Engineer: The target is an EfeO-type cupredoxin-like domain-containing protein from Euryarchaeota: MTPDTAAAQAARSVTINIVAVDMAFDTDTITVPAGAEVTINLDNQDDSVPHNVSFYTDSSAARAIFIGDLITGPDKVTQTFTAPAEPGTYFFQCDVHPFMSGAFIVE

The starting nanobody, numbered sequentially along its chain, is: QVQLVESGGGLVQAEGSLRLSCLVSGDVSNFLSMGWYRQAPGKQREFVARIYLFDEIEYADSVRGRFTISKDNSKKTLYLQMGSLQPEDTAVYYCRLLSGKEYWGQGTQVTVSS

The two are predicted to dock like this:
């Protein structure tokens, strides 16, 4: 393995910290590099309320990129998935609270 | 193992009504939402209606006011009551269950003649 391969792997990894509290995510936008290995740290601070964060190709939620585990707060979960190879604007949401959503930007 | 079976499709004249059913079998103790999608020939599958875990309901703008989604938990059945049907509602209608992963039925054909 060459040094360039190791550097490319490091440049394609990203960690996203997202908080669910008061029936809202703390952001409406998540931005990652195309093809990155994404680590999502969901911190659900809503006592006795289930939340997840899932990623879809658009707001219809017809085609999943990654479906996150549902956790009941207060609780935390760490999950990993691969971002799309094609840059673009995609969609994320809590699958049980449709107003909790935002743009998943792949660049 | 979760399986979804749609029924109730058929041929109906414009302005008519149909009721679709989706029978859910298997263990679904952690479902997130259930819904209906449709696909006309040569088009992408599009969202129609969805019920979330806490009974919030969402409709596509094209069907709002004409279609009603409901469920009967004792019968493990999701329904779509379709009224004021138009030829552009012609499609294969699919039931979808989101529960840690996606489950899809095989679809039921709805054909609306003018």
């Amino acid at each position: 393995m060459t040094p360039d391969t190791a550097a490319a792997q490091a440049a394609r990894s990203v960690t996203i910290n997202i908080v669910a509290v008061d029936m809202a995510f703390d952001t409406d936008t998540i931005t990652v590099p195309a093809g990155a290995e994404v680590t999502i740290n969901l911190d659900n601070q809503d006592d006795s309320v289930p939340h997840n964060v899932s990623f879809y190709t658009d707001s219809s939620a017809a085609r999943a990129i990654f479906i996150g585990d549902l956790i009941t707060g207060p609780d935390k979960v760490t999950q990993t998935f691969t971002a799309p190879a094609e840059p673009g604007t995609y969609f994320f949401q809590c699958d049980v609270h449709p107003f909790m959503s935002g743009a998943f930007i792949v660049e | 193992q979760v399986q979804l079976v749609e029924s109730g499709g058929g041929l109906v004249q414009a302005e008519g009504s149909l009721r679709l059913s989706c029978l859910v079998s298997g263990d679904v103790s952690n479902f997130l939402s259930m819904g209906w999608y449709r696909q006309a020939p040569g088009k992408q599958r599009e969202f129609v209606a969805r019920i979330y875990l806490f009974d919030e309901i969402e409709y596509a703008d094209s069907v709002r006011g004409r279609f009603t989604i409901s469920k009967d938990n004792s019968k493990k059945t999701l329904y779509l009551q379709m009224g004021s049907l138009q030829p552009e509602d012609t499609a294969v209608y699919y039931c979808r269950l989101l529960s840690g992963k996606e489950y899809w039925g095989q679809g039921t054909q709805v054909t609306v003649s003018s």

Analyst: All structures and binding outcomes here are computed predictions, not assay measurements.

Engineer: What happens with S to Q at position 33 in CDR1, plus G to S at position 100 in CDR3?

Analyst: The modelled interface improves greatly, and both swaps carry forward. Where serine only grazed target D95, glutamine packs against it and hydrogen-bonds to its backbone. Position 100 just brushes target I67 either way. Glutamine's reach is a plausible explanation, though neither swap is tested alone.

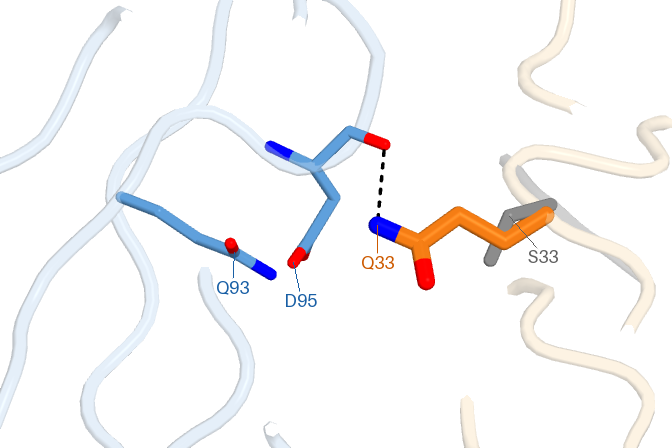
S to Q at position 33 near target Q93 and D95, with the old side chain gray, the new one orange and the target's residues blue. In every panel, a dashed line is a polar contact in that particular model; the text follows the consensus of the predictions, so the two can differ.

Engineer: And Y to H at position 52 in CDR2, with R to S at position 96 in CDR3?

Analyst: That ranks far lower than the best design so far. Tyrosine lay against the target loop from D95 to P98. Histidine bonds to the D95 backbone but packs only against V96 and P98. Serine loses arginine's hydrogen bond to the target A61 backbone, and binder Q33 lets go of D95.

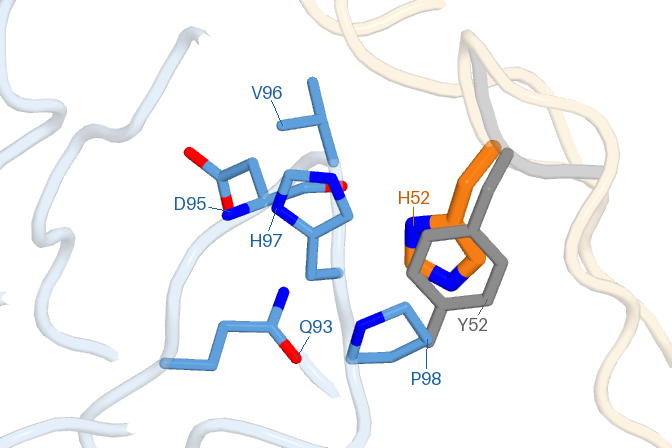
Y to H at position 52, beside target residues D95 to P98.

Engineer: How about Q to N at position 33 and L to R at position 98 in CDR3?

Analyst: It is a much poorer predicted binder. The shorter asparagine keeps the backbone bond to target D95 but loses the packing. Arginine retains leucine's contacts with target I67 and D95 and adds a hydrogen bond to target Y56. That bond may not repay placing a charge beside greasy I67.

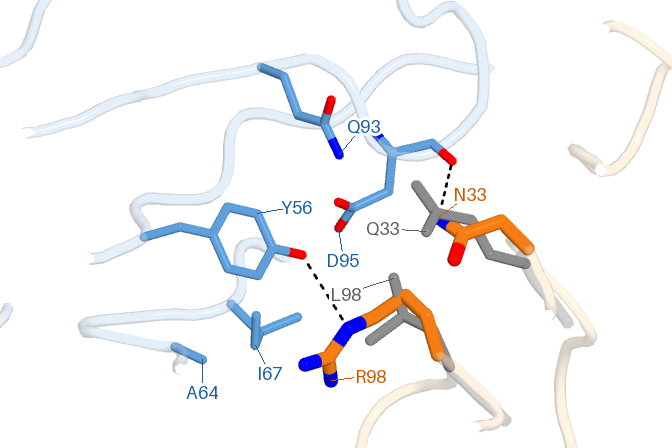
L to R at position 98 and Q to N at position 33, with target Y56, I67 and D95.

Engineer: What about L to F at position 98, with E to Q at position 102, also in CDR3?

Analyst: It scores far below the best design so far. Leucine bridged target I67 and D95, whereas phenylalanine packs only against D95. Glutamine also gives up glutamate's packing on I67, merely skimming it and target A64. The loosened hold on that strand may be the cost.

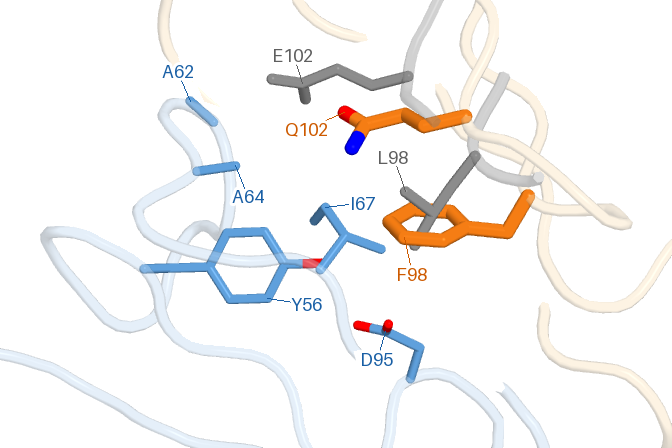
L to F at position 98 and E to Q at position 102, near target A64, I67 and D95.

Engineer: What does R to P at position 50 in CDR2 do alone?

Analyst: The modelled interface deteriorates sharply, leaving no reliable binding arrangement. Arginine hydrogen-bonded to the backbone of target S59 and S60. Proline cannot donate such bonds and may also distort the nanobody's own backbone.

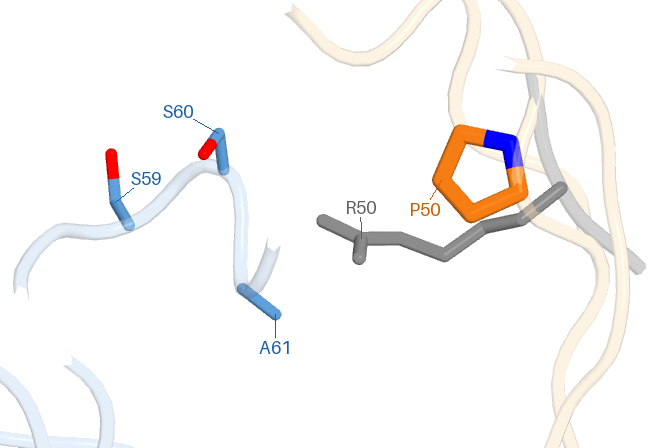
R to P at position 50, laid onto the earlier design's pose, by target S59, S60 and A61.

Engineer: And R to T at position 96 by itself?

Analyst: It ranks far lower, and its placement on the target becomes uncertain. Threonine is probably too short to replace arginine's bond to the target A61 backbone. This lone swap shows that the prediction depends heavily on this position.

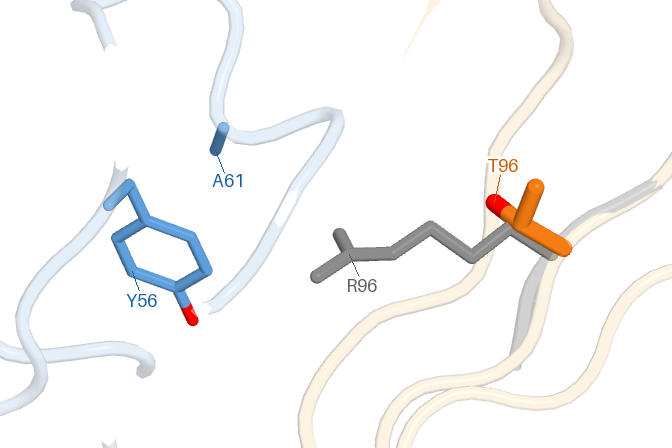
R to T at position 96, with target Y56 and A61.

Engineer: How do F to L at position 54 and D to G at position 55, both in CDR2, fare?

Analyst: The design scores above the best design so far, so both are kept. Leucine packs against target P50 and H97 as phenylalanine did, and position 55 has no lasting contact before or after. Elsewhere, binder Y37 gains packing on target S60, binder E102 trades target I67 for a backbone bond to A64, and binder R50 releases target S59. Glycine might ease the loop's turn, but the contacts don't settle the cause.

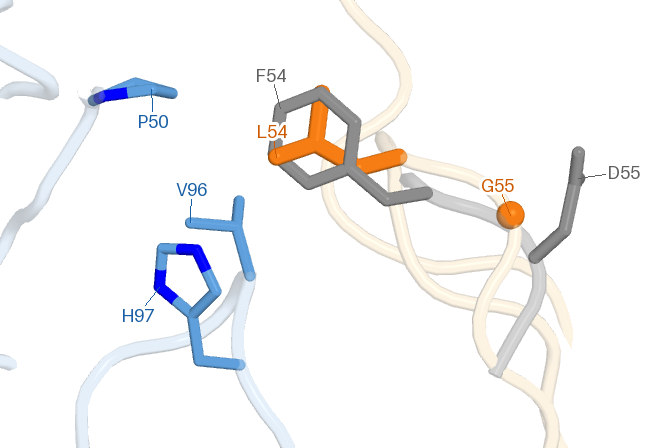
F to L at position 54 and D to G at position 55, near target P50, V96 and H97.

Engineer: What about L to I at position 53 in CDR2?

Analyst: The result is a far poorer predicted binder. Both isomers rest against target V96, but binder Y52 loses target H97 and binder L54 loses target P50. Isoleucine branches closer to the backbone, which may nudge its neighbours out of place.

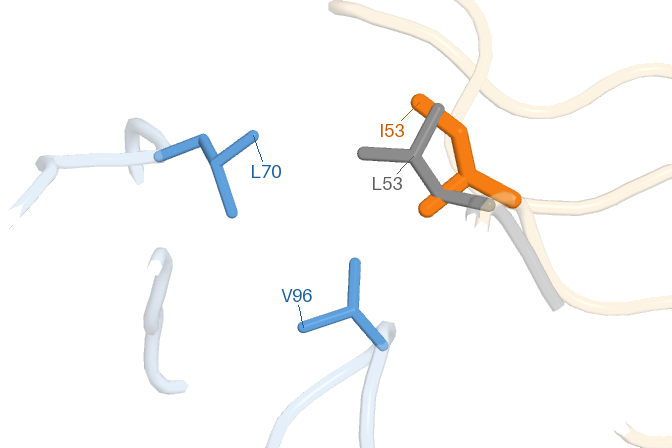
L to I at position 53, beside target L70 and V96.

Engineer: Suppose we take L to F at position 32 in CDR1 and L to G at position 98?

Analyst: The modelled interface deteriorates severely, with no dependable docking. Binder L32 sat against target D95 and V96, and binder L98 against target I67 and D95. Phenylalanine may crowd the first site, while glycine leaves no side chain to fill the second.

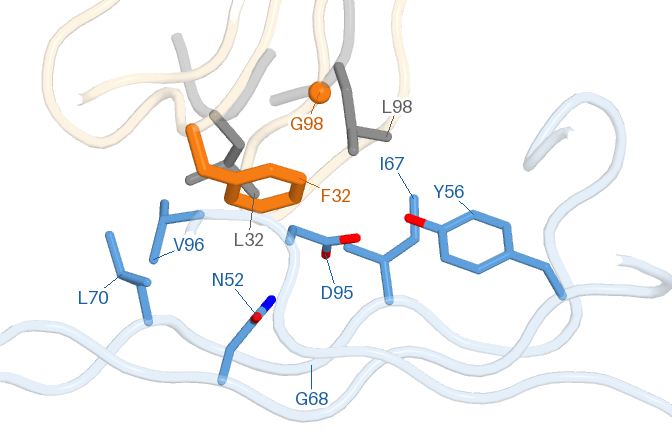
L to F at position 32 and L to G at position 98, with target I67, L70, D95 and V96.

Engineer: And R to K at position 96, with E to Q at position 102?

Analyst: It ranks about level with the best design so far and is not adopted. Lysine, also long and positive, preserves the bond to the target A61 backbone. Glutamate bonded to the target A64 backbone, and glutamine extends that to A61 and A62 as well, yet the extra bonds bring no net gain.

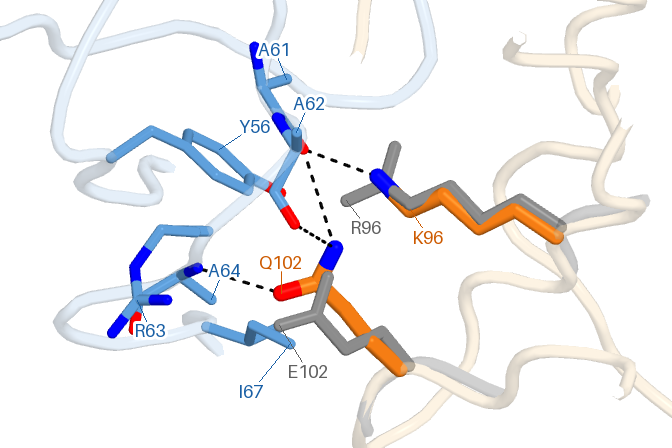
E to Q at position 102 and R to K at position 96, by target A61, A62 and A64.

Engineer: What of R to H at position 96 and E to K at position 102?

Analyst: That scores far below the best design so far and yields no trustworthy complex. The swaps replace the side chains that bonded to the backbone of target A61 and A64. Histidine probably lacks arginine's reach, while the effect of reversing the charge at 102 cannot be separated out.

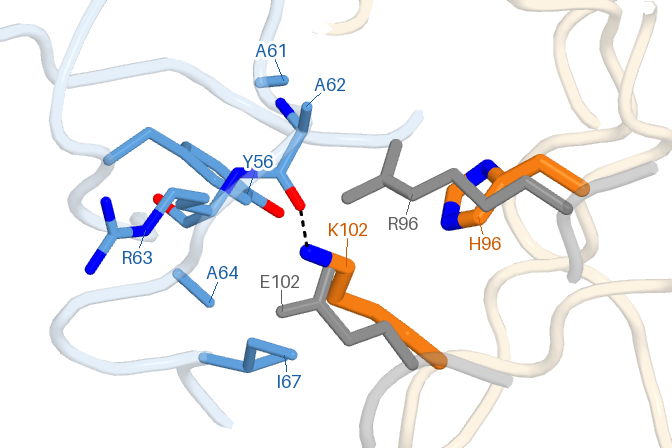
E to K at position 102 and R to H at position 96, near target residues A61 to A64.

Engineer: How does E to I at position 102 do alone?

Analyst: It is a better predicted binder and becomes the best design so far. Isoleucine gives up the backbone bond to target A64 and only lightly touches target Y56, A61, A62, A64 and I67. Firmer contact doesn't explain the gain. This largely nonpolar patch may simply prefer a hydrophobic neighbour to a charged one.

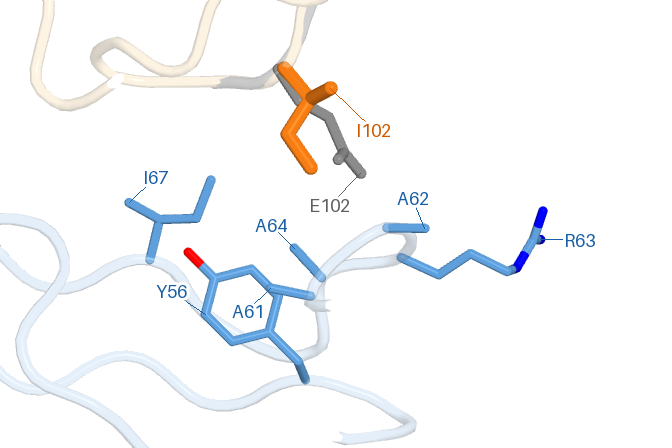
E to I at position 102, with target Y56, A61, A62, A64 and I67.

Engineer: And Q to R at position 33 together with R to H at position 50?

Analyst: The design ranks much lower. Arginine at 33 keeps the backbone bond to target D95 and adds packing, but histidine at 50 loses the bond to target S60 and finds no stable partner. Binder framework residues Y37 and W104 also come off target A62, suggesting a weaker grip on that loop.

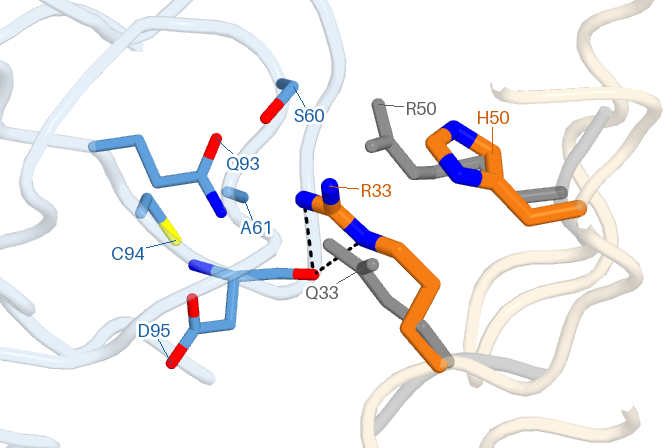
Q to R at position 33 and R to H at position 50, with target S60, A61 and D95.

Engineer: What about Y to F at position 52 and E to I at position 56 in CDR2?

Analyst: The modelled interface deteriorates. Phenylalanine keeps target D95, V96 and P98 but loses H97, so tyrosine's hydroxyl may help cover the loop. Isoleucine packs against P98 just as glutamate did. Binder L54 also slips off target P50.

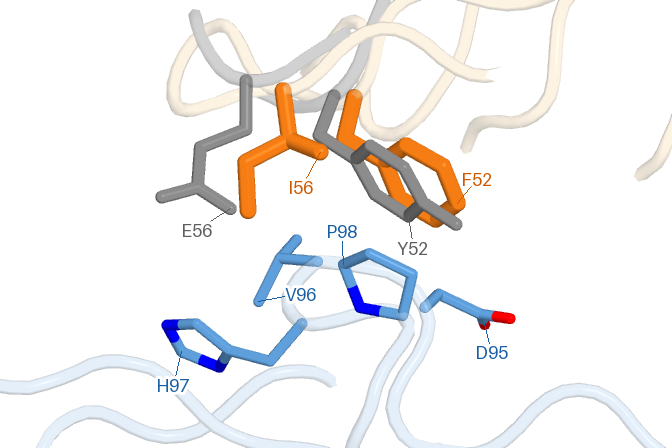
Y to F at position 52 and E to I at position 56, along target residues D95 to P98.

Engineer: How about L to S at position 98 and I to V at position 102?

Analyst: It is a much poorer predicted binder, with no convincing placement. Both side chains shrink, where leucine had packed against target I67 and D95 and isoleucine had grazed I67 and its surroundings. Too little hydrophobic bulk may remain there.

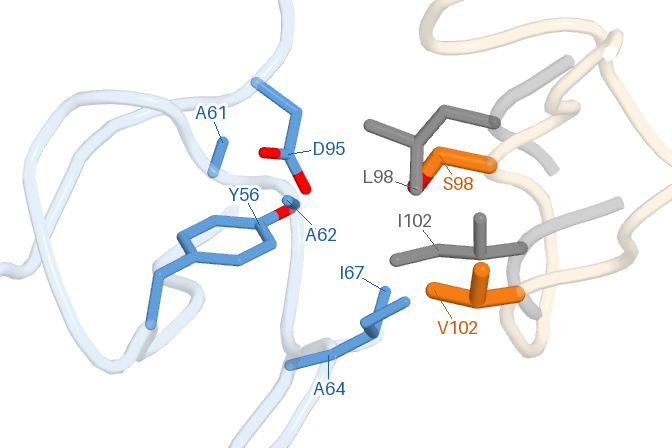
I to V at position 102 and L to S at position 98, near target Y56, I67 and D95.

Engineer: And L to W at position 54, with R to Y at position 96?

Analyst: It scores below the best design so far. Tryptophan, though larger, packs only against target P50, as leucine did. Tyrosine loses the bond to target A61 without a steady replacement, and binder R50 loses its bond to target S60. Both losses fall on the same loop, which may explain the drop.

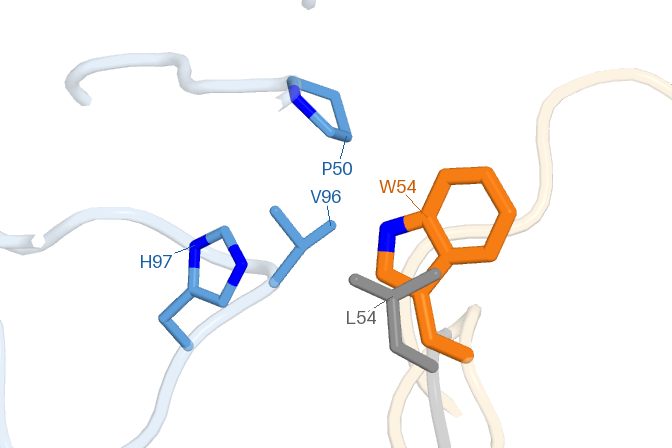
L to W at position 54, beside target P50, V96 and H97.

Engineer: Which design comes out on top?

Analyst: The one combining S to Q at position 33, F to L at position 54, D to G at position 55, G to S at position 100 and E to I at position 102. It ranks far higher than the start, with a confidently predicted interface: QVQLVESGGGLVQAEGSLRLSCLVSGDVSNFLQMGWYRQAPGKQREFVARIYLLGEIEYADSVRGRFTISKDNSKKTLYLQMGSLQPEDTAVYYCRLLSSKIYWGQGTQVTVSS

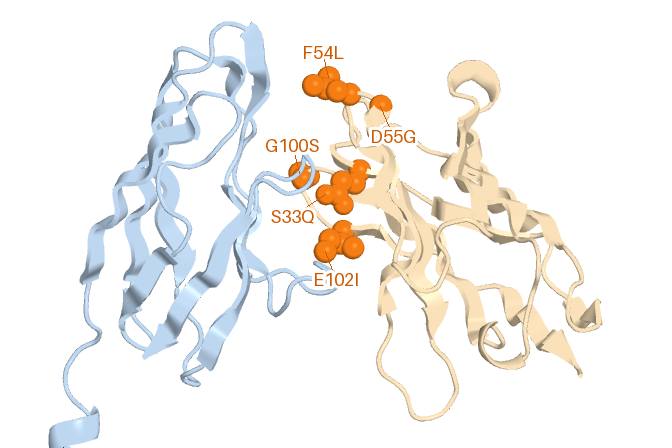
The whole final complex, with the target pale blue, the binder pale orange and side chains that differ from the start as orange spheres.

Engineer: What does this target want from a binder?

Analyst: The predictions favor long hydrogen-bond donors that reach its loop backbones: binder R50 to target S60, binder R96 (or perhaps lysine) to target A61, and binder Q33 to target D95. Around these, they favor closely fitted packing. Binder Y52 covers the target's D95 to P98 loop, binder L32 and L53 meet V96, binder L54 meets P50, and binder L98 bridges I67 and D95, while the framework's Y37 and W104 rest on target A62. At binder position 102, isoleucine is preferred to glutamate.

They disfavor short or ring-shaped replacements at binder positions 50 and 96, and isoleucine at 53. Every design replacing binder L98 or Y52 also ranks lower, though always with a second swap. Extra hydrogen bonds alone are no assurance of better predicted binding.